The target was the UPF0122 protein B5F80_07905 from Bacillota, possibly represented by a single domain. Its site was largely helical, with small hydrophobic patches set among charged residues.

Target sequence: MLEDVVRKGRLLDIYGPLLTERQRRCMEMYFEMDLSLTEIGEELNISRQGAYDMLRRASRSLEEYEERLHLLARNDAAREKLDQAAALLEQGTAEQIEQAAHILKEIEL

Starting antibody Fv: VH: QVQLVESGGGVVQPGRSLRLSCAASGFFFSWRDMHWVRQTPDRGLEWVAIITSSRDKKFYADSVKGRFTISRDNYKNTLYLQMNSLRAEDTAVYFCARVQYLEGSNPLPAYWGQGTLVTVSS VL: DIQMTQSPSTLSASVGDRVTITCRASQSVDDELAWYQQKPGKAPKLLIYKASFLQTGVPSRFSGSGSGTEFTLTISGLQPDDFVTYYCLQLDDPLTFGQGTKVEIK

Predicted structure:
Amino acid sequence: MLEDVVRKGRLLDIYGPLLTERQRRCMEMYFEMDLSLTEIGEELNISRQGAYDMLRRASRSLEEYEERLHLLARNDAAREKLDQAAALLEQGTAEQIEQAAHILKEIEL
Amino acid sequence: QVQLVESGGGVVQPGRSLRLSCAASGFFFSWRDMHWVRQTPDRGLEWVAIITSSRDKKFYADSVKGRFTISRDNYKNTLYLQMNSLRAEDTAVYFCARVQYLEGSNPLPAYWGQGTLVTVSS
Amino acid sequence: DIQMTQSPSTLSASVGDRVTITCRASQSVDDELAWYQQKPGKAPKLLIYKASFLQTGVPSRFSGSGSGTEFTLTISGLQPDDFVTYYCLQLDDPLTFGQGTKVEIK
């Protein structure tokens, strides 16, 4: 039905404020709290189909925000480079310090 | 020099509890989603749980849901797995694993510890 | 959940051979598939991600292909260190490993 609960949770962390409050709560109930569509419908006072439709629209919006803004992808790429640079600085040779500085300059925010 | 070291495995009787730890170093632990994965000779690798770096969101395989709890202490750079109501089928080597973010791919467990053996038998 | 079926379960080959290991998913995972190598007593090591991209430090004799439901790992010119076990992993929903393929010396 809905894909990759971990990915949706990550997108919800970044883009959740752009959803309506009802959409955000619906997404949290389904992807974080593992509630069924029926349980979500009872909690929000809507039908099971209404809960499904809300999740589908909210999920599509989250993916569209990421497709346009790429904030998740950019954060992931930056963190990989920061870990790499920090590891070089732990070793601390002059060449490794220079390499770490180069990596830091390559980070795109 | 990513290093993950699991501990806390041992022999326990069915129905008992055990807590595994995974000490992490060589990276910013608080930035990384972390997994537990277990392995048996006859069933191979089985994903157990993930805890996200943001807001400590937790997801579990159906086989352990309600019995196991994943947690983390970002101050101690340590990942935990609390295993309650242990069963014989929980006997396995338990690995912790750190995700790597690769362009265009979903995050995947790329760096693993050496594993710790849990034996559940009467 | 998406089931992953590897074939063969065991493969006998000689040094220098080309071998192919297949993973089949019960439903499409697009290209969200990885291949891991595991030596006895060691943790799995990532070889291939996103079906076909080689992880840094992995020899070029390893290659992957496929999309949707069928995926292959090919090892061109087997080396002595390659006679170990291989797993596929789908990353689409949520994580499922294949049961493994043991490559044995003939």

All structures and binding outcomes described here were computed rather than measured. Residues were numbered sequentially along each chain; binder residues are marked heavy or light, and all others belong to the target.

Initially, heavy CDR1 lay against the helix bearing Arg79 and Asp83, heavy CDR2 met Val5, Val6, Asp13 and Glu32, and heavy Tyr101 reached Arg10, Asp76 and Glu80. Each design was made from and compared with the baseline, the best design so far, and its changes were kept only if it became the new baseline.

Design 1 changed heavy phenylalanine 27 to tyrosine and heavy tryptophan 31 to glutamate. The phenylalanine had grazed Asp83, while the tryptophan had rested against Arg79 and Leu82. Predicted affinity fell sharply. No reliable pose emerged, although trading a broad ring for a carboxylate plausibly removed important packing.

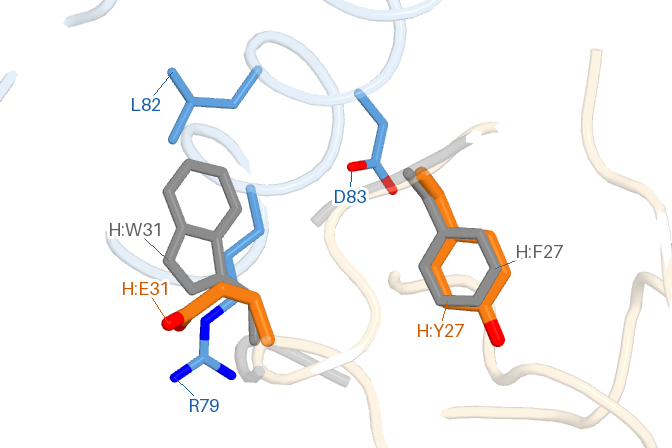
Heavy tryptophan 31 to glutamate and phenylalanine 27 to tyrosine near Arg79, Leu82 and Asp83, with old side chains gray, new ones orange and target residues blue. Here and below, any dashes link polar atoms that lie close in one sampled model; a bond that most other predictions lack is treated as absent in the text.

Design 2 changed heavy serine 53 to phenylalanine and heavy tyrosine 101 to asparagine. The serine had skimmed Arg79, and the tyrosine had contacted Arg10, Asp76 and Glu80. The result was a predicted loss. Heavy Phe53 leaned on Arg79, but heavy Asn101 missed Arg10, probably for lack of the ring's reach.

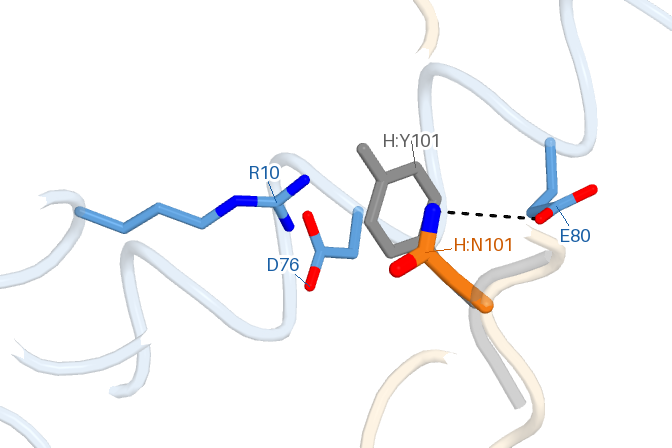
Heavy tyrosine 101 to asparagine, with Arg10, Asp76 and Glu80.

Design 3 changed heavy phenylalanine 27 to leucine and heavy aspartate 33 to phenylalanine. The former had brushed Asp83, the latter Val6 and Arg10. The pair was predicted to diminish binding. In a shifted pose, heavy Leu27 reached Ala86, Leu89 and Glu90, and heavy Phe33 met Arg10. Losing a hydrogen bond to Asp83 and a salt bridge to Glu80 may have outweighed this packing.

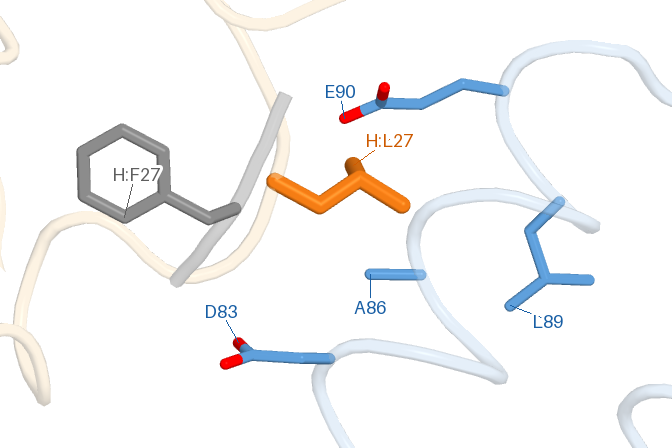
Heavy phenylalanine 27 to leucine, with Asp83, Ala86, Leu89 and Glu90.

Design 4 changed heavy phenylalanine 28 to leucine, heavy arginine 32 to glutamine and light leucine 91 to glycine. The phenylalanine had covered Ala86, its backbone hydrogen-bonded to Asp83; the arginine had formed salt bridges with Glu80 and Asp83; the leucine had lacked stable contacts. A large predicted loss followed. The complex could not be placed reliably, leaving lost packing and charge pairing as tentative explanations.

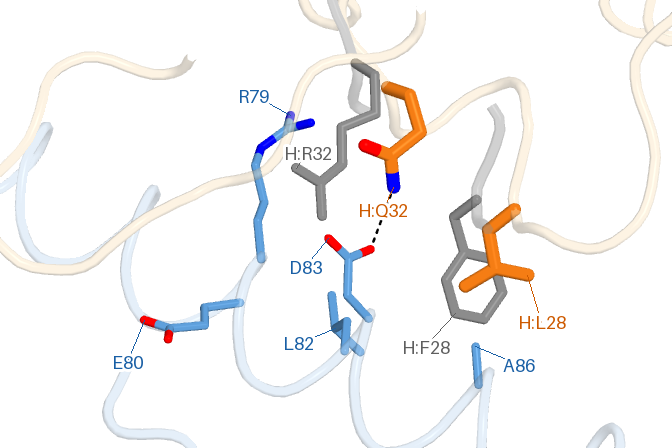
Heavy arginine 32 to glutamine and phenylalanine 28 to leucine, with Glu80, Asp83 and Ala86.

Design 5 changed heavy phenylalanine 28 to tryptophan, heavy aspartate 33 to glutamate and heavy phenylalanine 59 to glutamate. These had respectively engaged Asp83 and Ala86, grazed Val6 and Arg10, and covered Val5 and Val6. The combination was predicted to be severely damaging. Its pose was uncertain, but a carboxylate would presumably suit the two valines poorly.

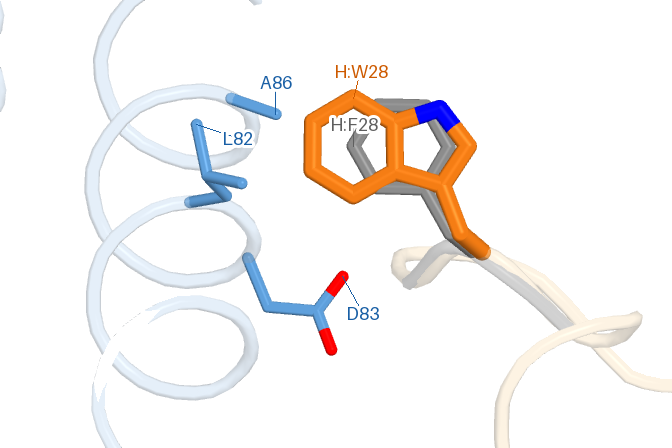
Heavy phenylalanine 28 to tryptophan, overlaid on the earlier pose, with Leu82, Asp83 and Ala86.

Design 6 changed heavy glycine 26 to glutamine, heavy phenylalanine 27 to proline and heavy arginine 32 to aspartate. The first two had skimmed Glu90 and Asp83, respectively; the arginine had paired with Glu80 and Asp83. This design was inferior by the score. Heavy Gln26 hydrogen-bonded to Glu90 and heavy Asp32 paired with Arg79, but the binder moved, losing contacts from heavy Phe28 and Trp31. Charge reversal beside two acids may have driven the shift.

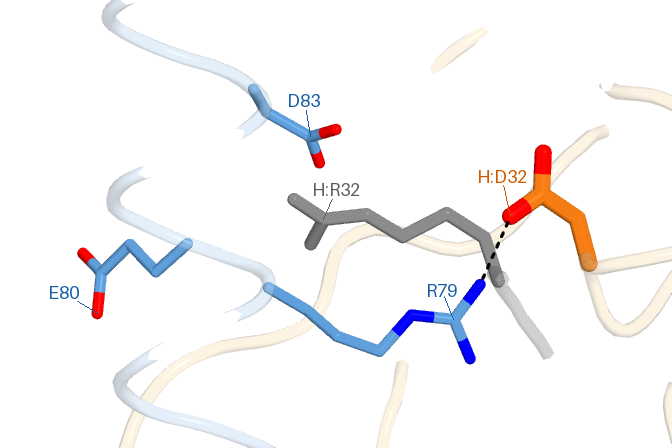
Heavy arginine 32 to aspartate, with Arg79, Glu80 and Asp83.

Design 7 changed heavy arginine 55 to lysine, heavy lysine 57 to asparagine and light proline 94 to leucine. Both basic residues had paired with Asp13, the lysine also engaging Glu32 and the Gly9 backbone; the proline had made no lasting contact. Predicted affinity rose, and this became the baseline. Heavy Lys55 kept the Asp13 bridge, heavy Asn57 merely rested against Glu32, and light Leu94 reached Val5. Added hydrophobic contact perhaps offset the lost salt bridges.

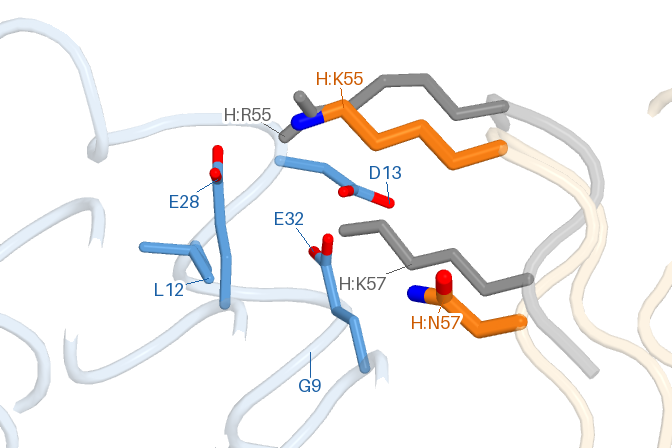
Heavy lysine 57 to asparagine and arginine 55 to lysine, with Gly9, Asp13 and Glu32.

Design 8 changed heavy arginine 32 to asparagine, heavy phenylalanine 59 to leucine and light leucine 91 to alanine. The arginine had bridged Glu80 and Asp83, the phenylalanine had covered Val5, Val6 and Phe31, and the leucine had brushed Asp4. Predicted affinity fell. Heavy Asn32 hydrogen-bonded to Asp83 and heavy Leu59 met Leu2, but a shift separated heavy Tyr101 from Glu80, probably compounding the loss of charge pairing.

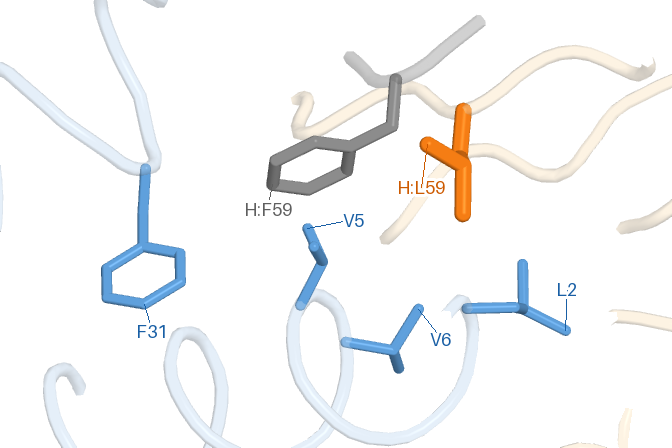
Heavy phenylalanine 59 to leucine, with Leu2, Val5, Val6 and Phe31.

Design 9 changed heavy arginine 32 to tyrosine and heavy proline 107 to leucine. The arginine had paired with Glu80 and Asp83, and the proline had lain against Arg10. The changes were predicted to boost binding and entered the baseline. In a new pose, heavy Tyr32 both pressed against and hydrogen-bonded to Asp83, while heavy Leu107 covered Leu2, Glu3 and Val6. Packing apparently compensated for the arginine's salt bridges.

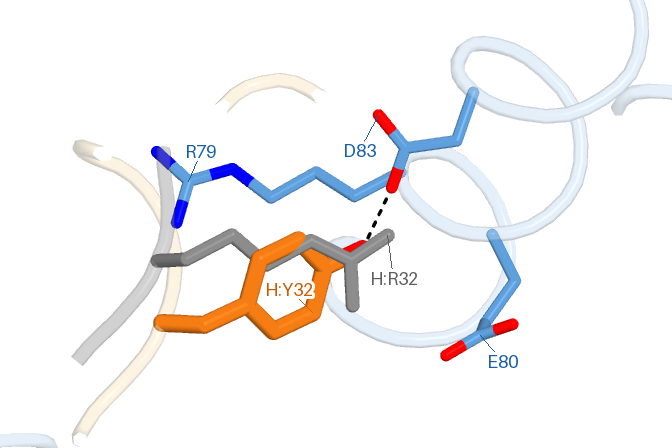
Heavy arginine 32 to tyrosine, with Arg79, Glu80 and Asp83.

Design 10 changed heavy phenylalanine 59 to tyrosine, heavy asparagine 106 to isoleucine and light leucine 94 to valine. The phenylalanine had contacted Leu2 and Val5, and the leucine Leu2; the asparagine had touched Arg7 and hydrogen-bonded to Glu3 and Arg10. The outcome was a predicted loss. Heavy Tyr59 added contacts, but heavy Ile106 offered only packing and light Val94 scarcely reached Leu2; either might explain the decline.

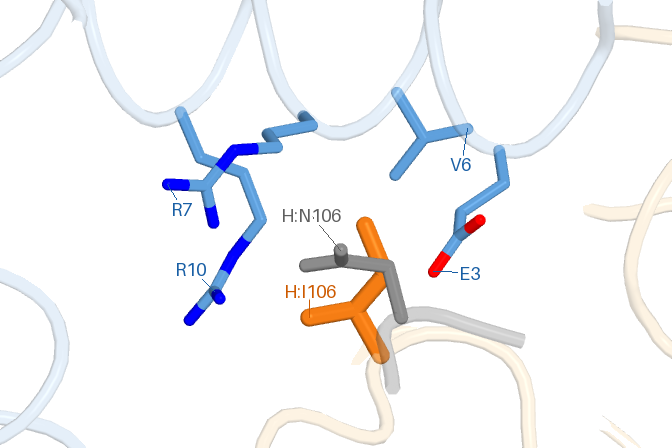
Heavy asparagine 106 to isoleucine, with Glu3, Val6, Arg7 and Arg10.

Design 11 changed light aspartate 92 to leucine. The aspartate had rested on Met1 and shared a backbone hydrogen bond with Glu3. This design was superior by the score and became the baseline. The contacts were unchanged and did not explain the gain, though leucine plausibly suited the methionine better and removed negative charge near Glu3.

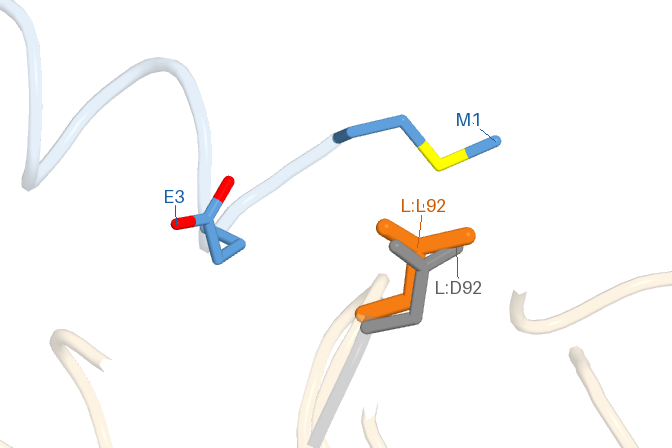
Light aspartate 92 to leucine, with Met1 and Glu3.

Design 12 changed heavy leucine 107 to proline and light leucine 92 to glycine. The first had covered Leu2, Glu3 and Val6, and the second had engaged Met1 and Glu3. Predicted affinity fell steeply. The pose shifted, with heavy Pro107 back against Arg10 and light Gly92 bonded to the Asp4 backbone. Lost hydrophobic packing at the target's N-terminus was the likely cause.

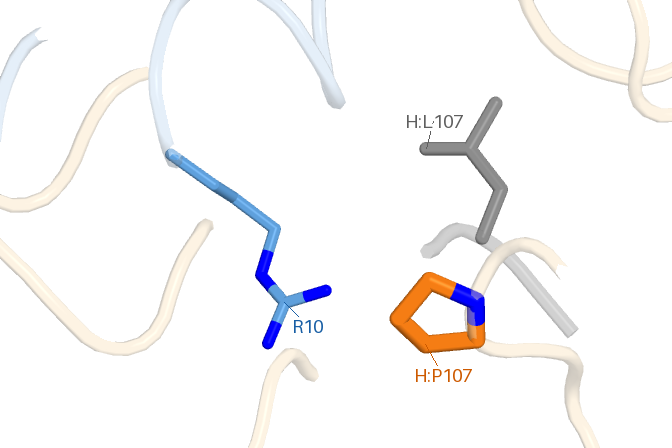
Heavy leucine 107 to proline, with Arg10 and the old binder overlaid on the new pose.

Design 13 changed heavy phenylalanine 28 to glutamine and heavy phenylalanine 59 to asparagine. One ring had lain against Asp83 and Ala86, the other against Leu2 and Val5. The pair was predicted to diminish binding greatly. Heavy Gln28 kept only the backbone bond to Asp83, and heavy Asn59 only the Leu2 contact, suggesting that amides replaced the aromatic surfaces poorly.

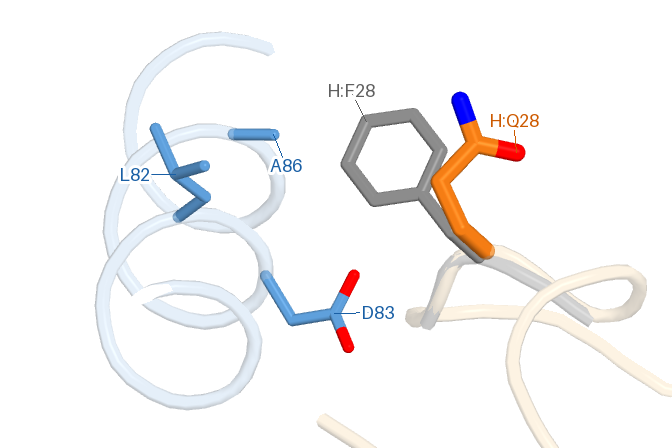
Heavy phenylalanine 28 to glutamine, with Leu82, Asp83 and Ala86.

Design 14 changed heavy asparagine 57 to lysine, light aspartate 30 to asparagine and light glutamate 32 to phenylalanine. The asparagine had grazed target Phe31 and Glu32, the aspartate had lacked stable contacts, and the glutamate had sat near Glu3. The set was predicted to be advantageous and joined the baseline. Heavy Lys57 paired with Asp34, touched Glu32 and hydrogen-bonded to the Phe31 backbone. Light Phe32 lay against Glu3, while light Asn30 remained unengaged. The new salt bridge and relief of repulsion at Glu3 may both have helped.

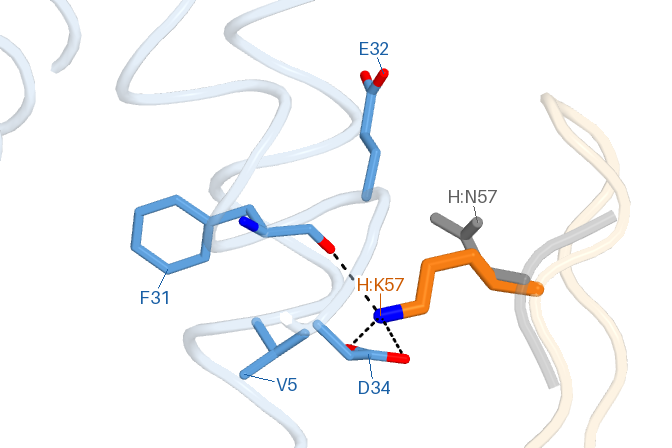
Heavy asparagine 57 to lysine, with Val5, Phe31, Glu32 and Asp34.

Design 15 changed heavy tryptophan 31 to phenylalanine, heavy phenylalanine 59 to isoleucine and heavy leucine 107 to glycine. The tryptophan had spanned Arg79, Leu82 and Asp83; the others had together covered Leu2, Glu3, Val5 and Val6. The design was far inferior by the score. Heavy Phe31 retained Arg79 and Leu82, but heavy Ile59 and Gly107 hardly reached the target, and light-chain contacts with Met1 disappeared. The smaller residues probably left the N-terminal patch underfilled.

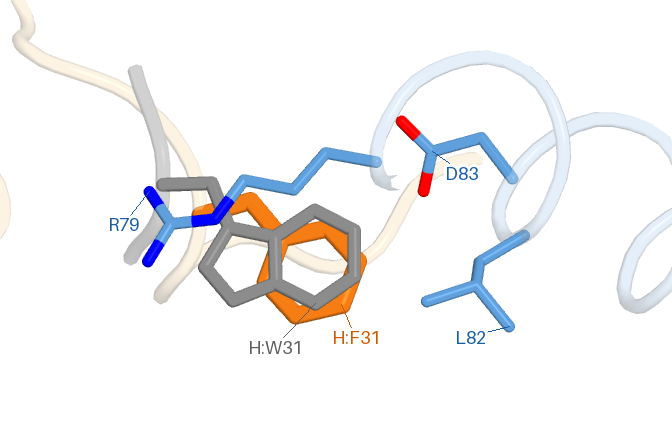
Heavy tryptophan 31 to phenylalanine, with Arg79, Leu82 and Asp83.

Design 16 changed heavy phenylalanine 59 to tryptophan, heavy serine 105 to glycine and heavy asparagine 106 to serine. The phenylalanine had contacted Leu2 and Val5, the serine had skimmed Glu3, and the asparagine had engaged Glu3, Arg7 and Arg10. The changes were predicted to be tolerated, with little net effect, and the baseline stood. Heavy Trp59 added Val6, heavy Gly105 still skimmed Glu3, and heavy Ser106 kept hydrogen bonds to Glu3, apparently preserving the essentials.

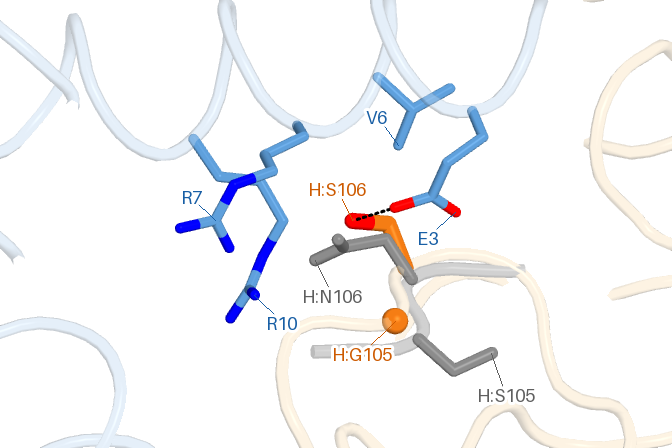
Heavy asparagine 106 to serine and serine 105 to glycine, with Glu3, Val6, Arg7 and Arg10.

Design 14 was the best overall, with a confidently modelled interface and a large predicted gain over the start. It carried heavy Tyr32, Lys55 and Leu107 and light Asn30, Phe32, Leu92 and Leu94, with heavy position 57 restored to lysine.

Final Fv: VH: QVQLVESGGGVVQPGRSLRLSCAASGFFFSWYDMHWVRQTPDRGLEWVAIITSSKDKKFYADSVKGRFTISRDNYKNTLYLQMNSLRAEDTAVYFCARVQYLEGSNLLPAYWGQGTLVTVSS VL: DIQMTQSPSTLSASVGDRVTITCRASQSVNDFLAWYQQKPGKAPKLLIYKASFLQTGVPSRFSGSGSGTEFTLTISGLQPDDFVTYYCLQLLDLLTFGQGTKVEIK

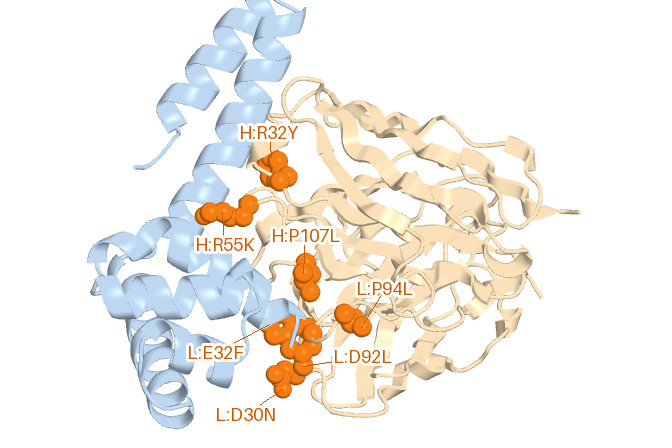
The final complex, with the target pale blue, the binder pale orange and side chains differing from the start as orange spheres.

Overall, the predictions favored hydrophobic cover from Met1 to Val6, supplied by leucines at heavy 107 and light 92 and by phenylalanine or tryptophan at heavy 59. Along the helix from Arg79 to Ala86, they favored aromatic heavy Phe28, Trp31 and Tyr32, with heavy Arg98 pairing with Glu80 and Asp83 and heavy Tyr101 against Arg10 and Asp76. They also favored lysines at heavy 55 and 57 facing Glu32 and Asp34, and a hydrogen-bonding side chain at heavy 106 facing Glu3. They argued against light-chain acids near Glu3, acids at heavy 31, 32 or 59, and smaller replacements for the main packing residues. Only light Leu92 was tested alone, so the remaining preferences were inferred from combined changes and modelled contacts.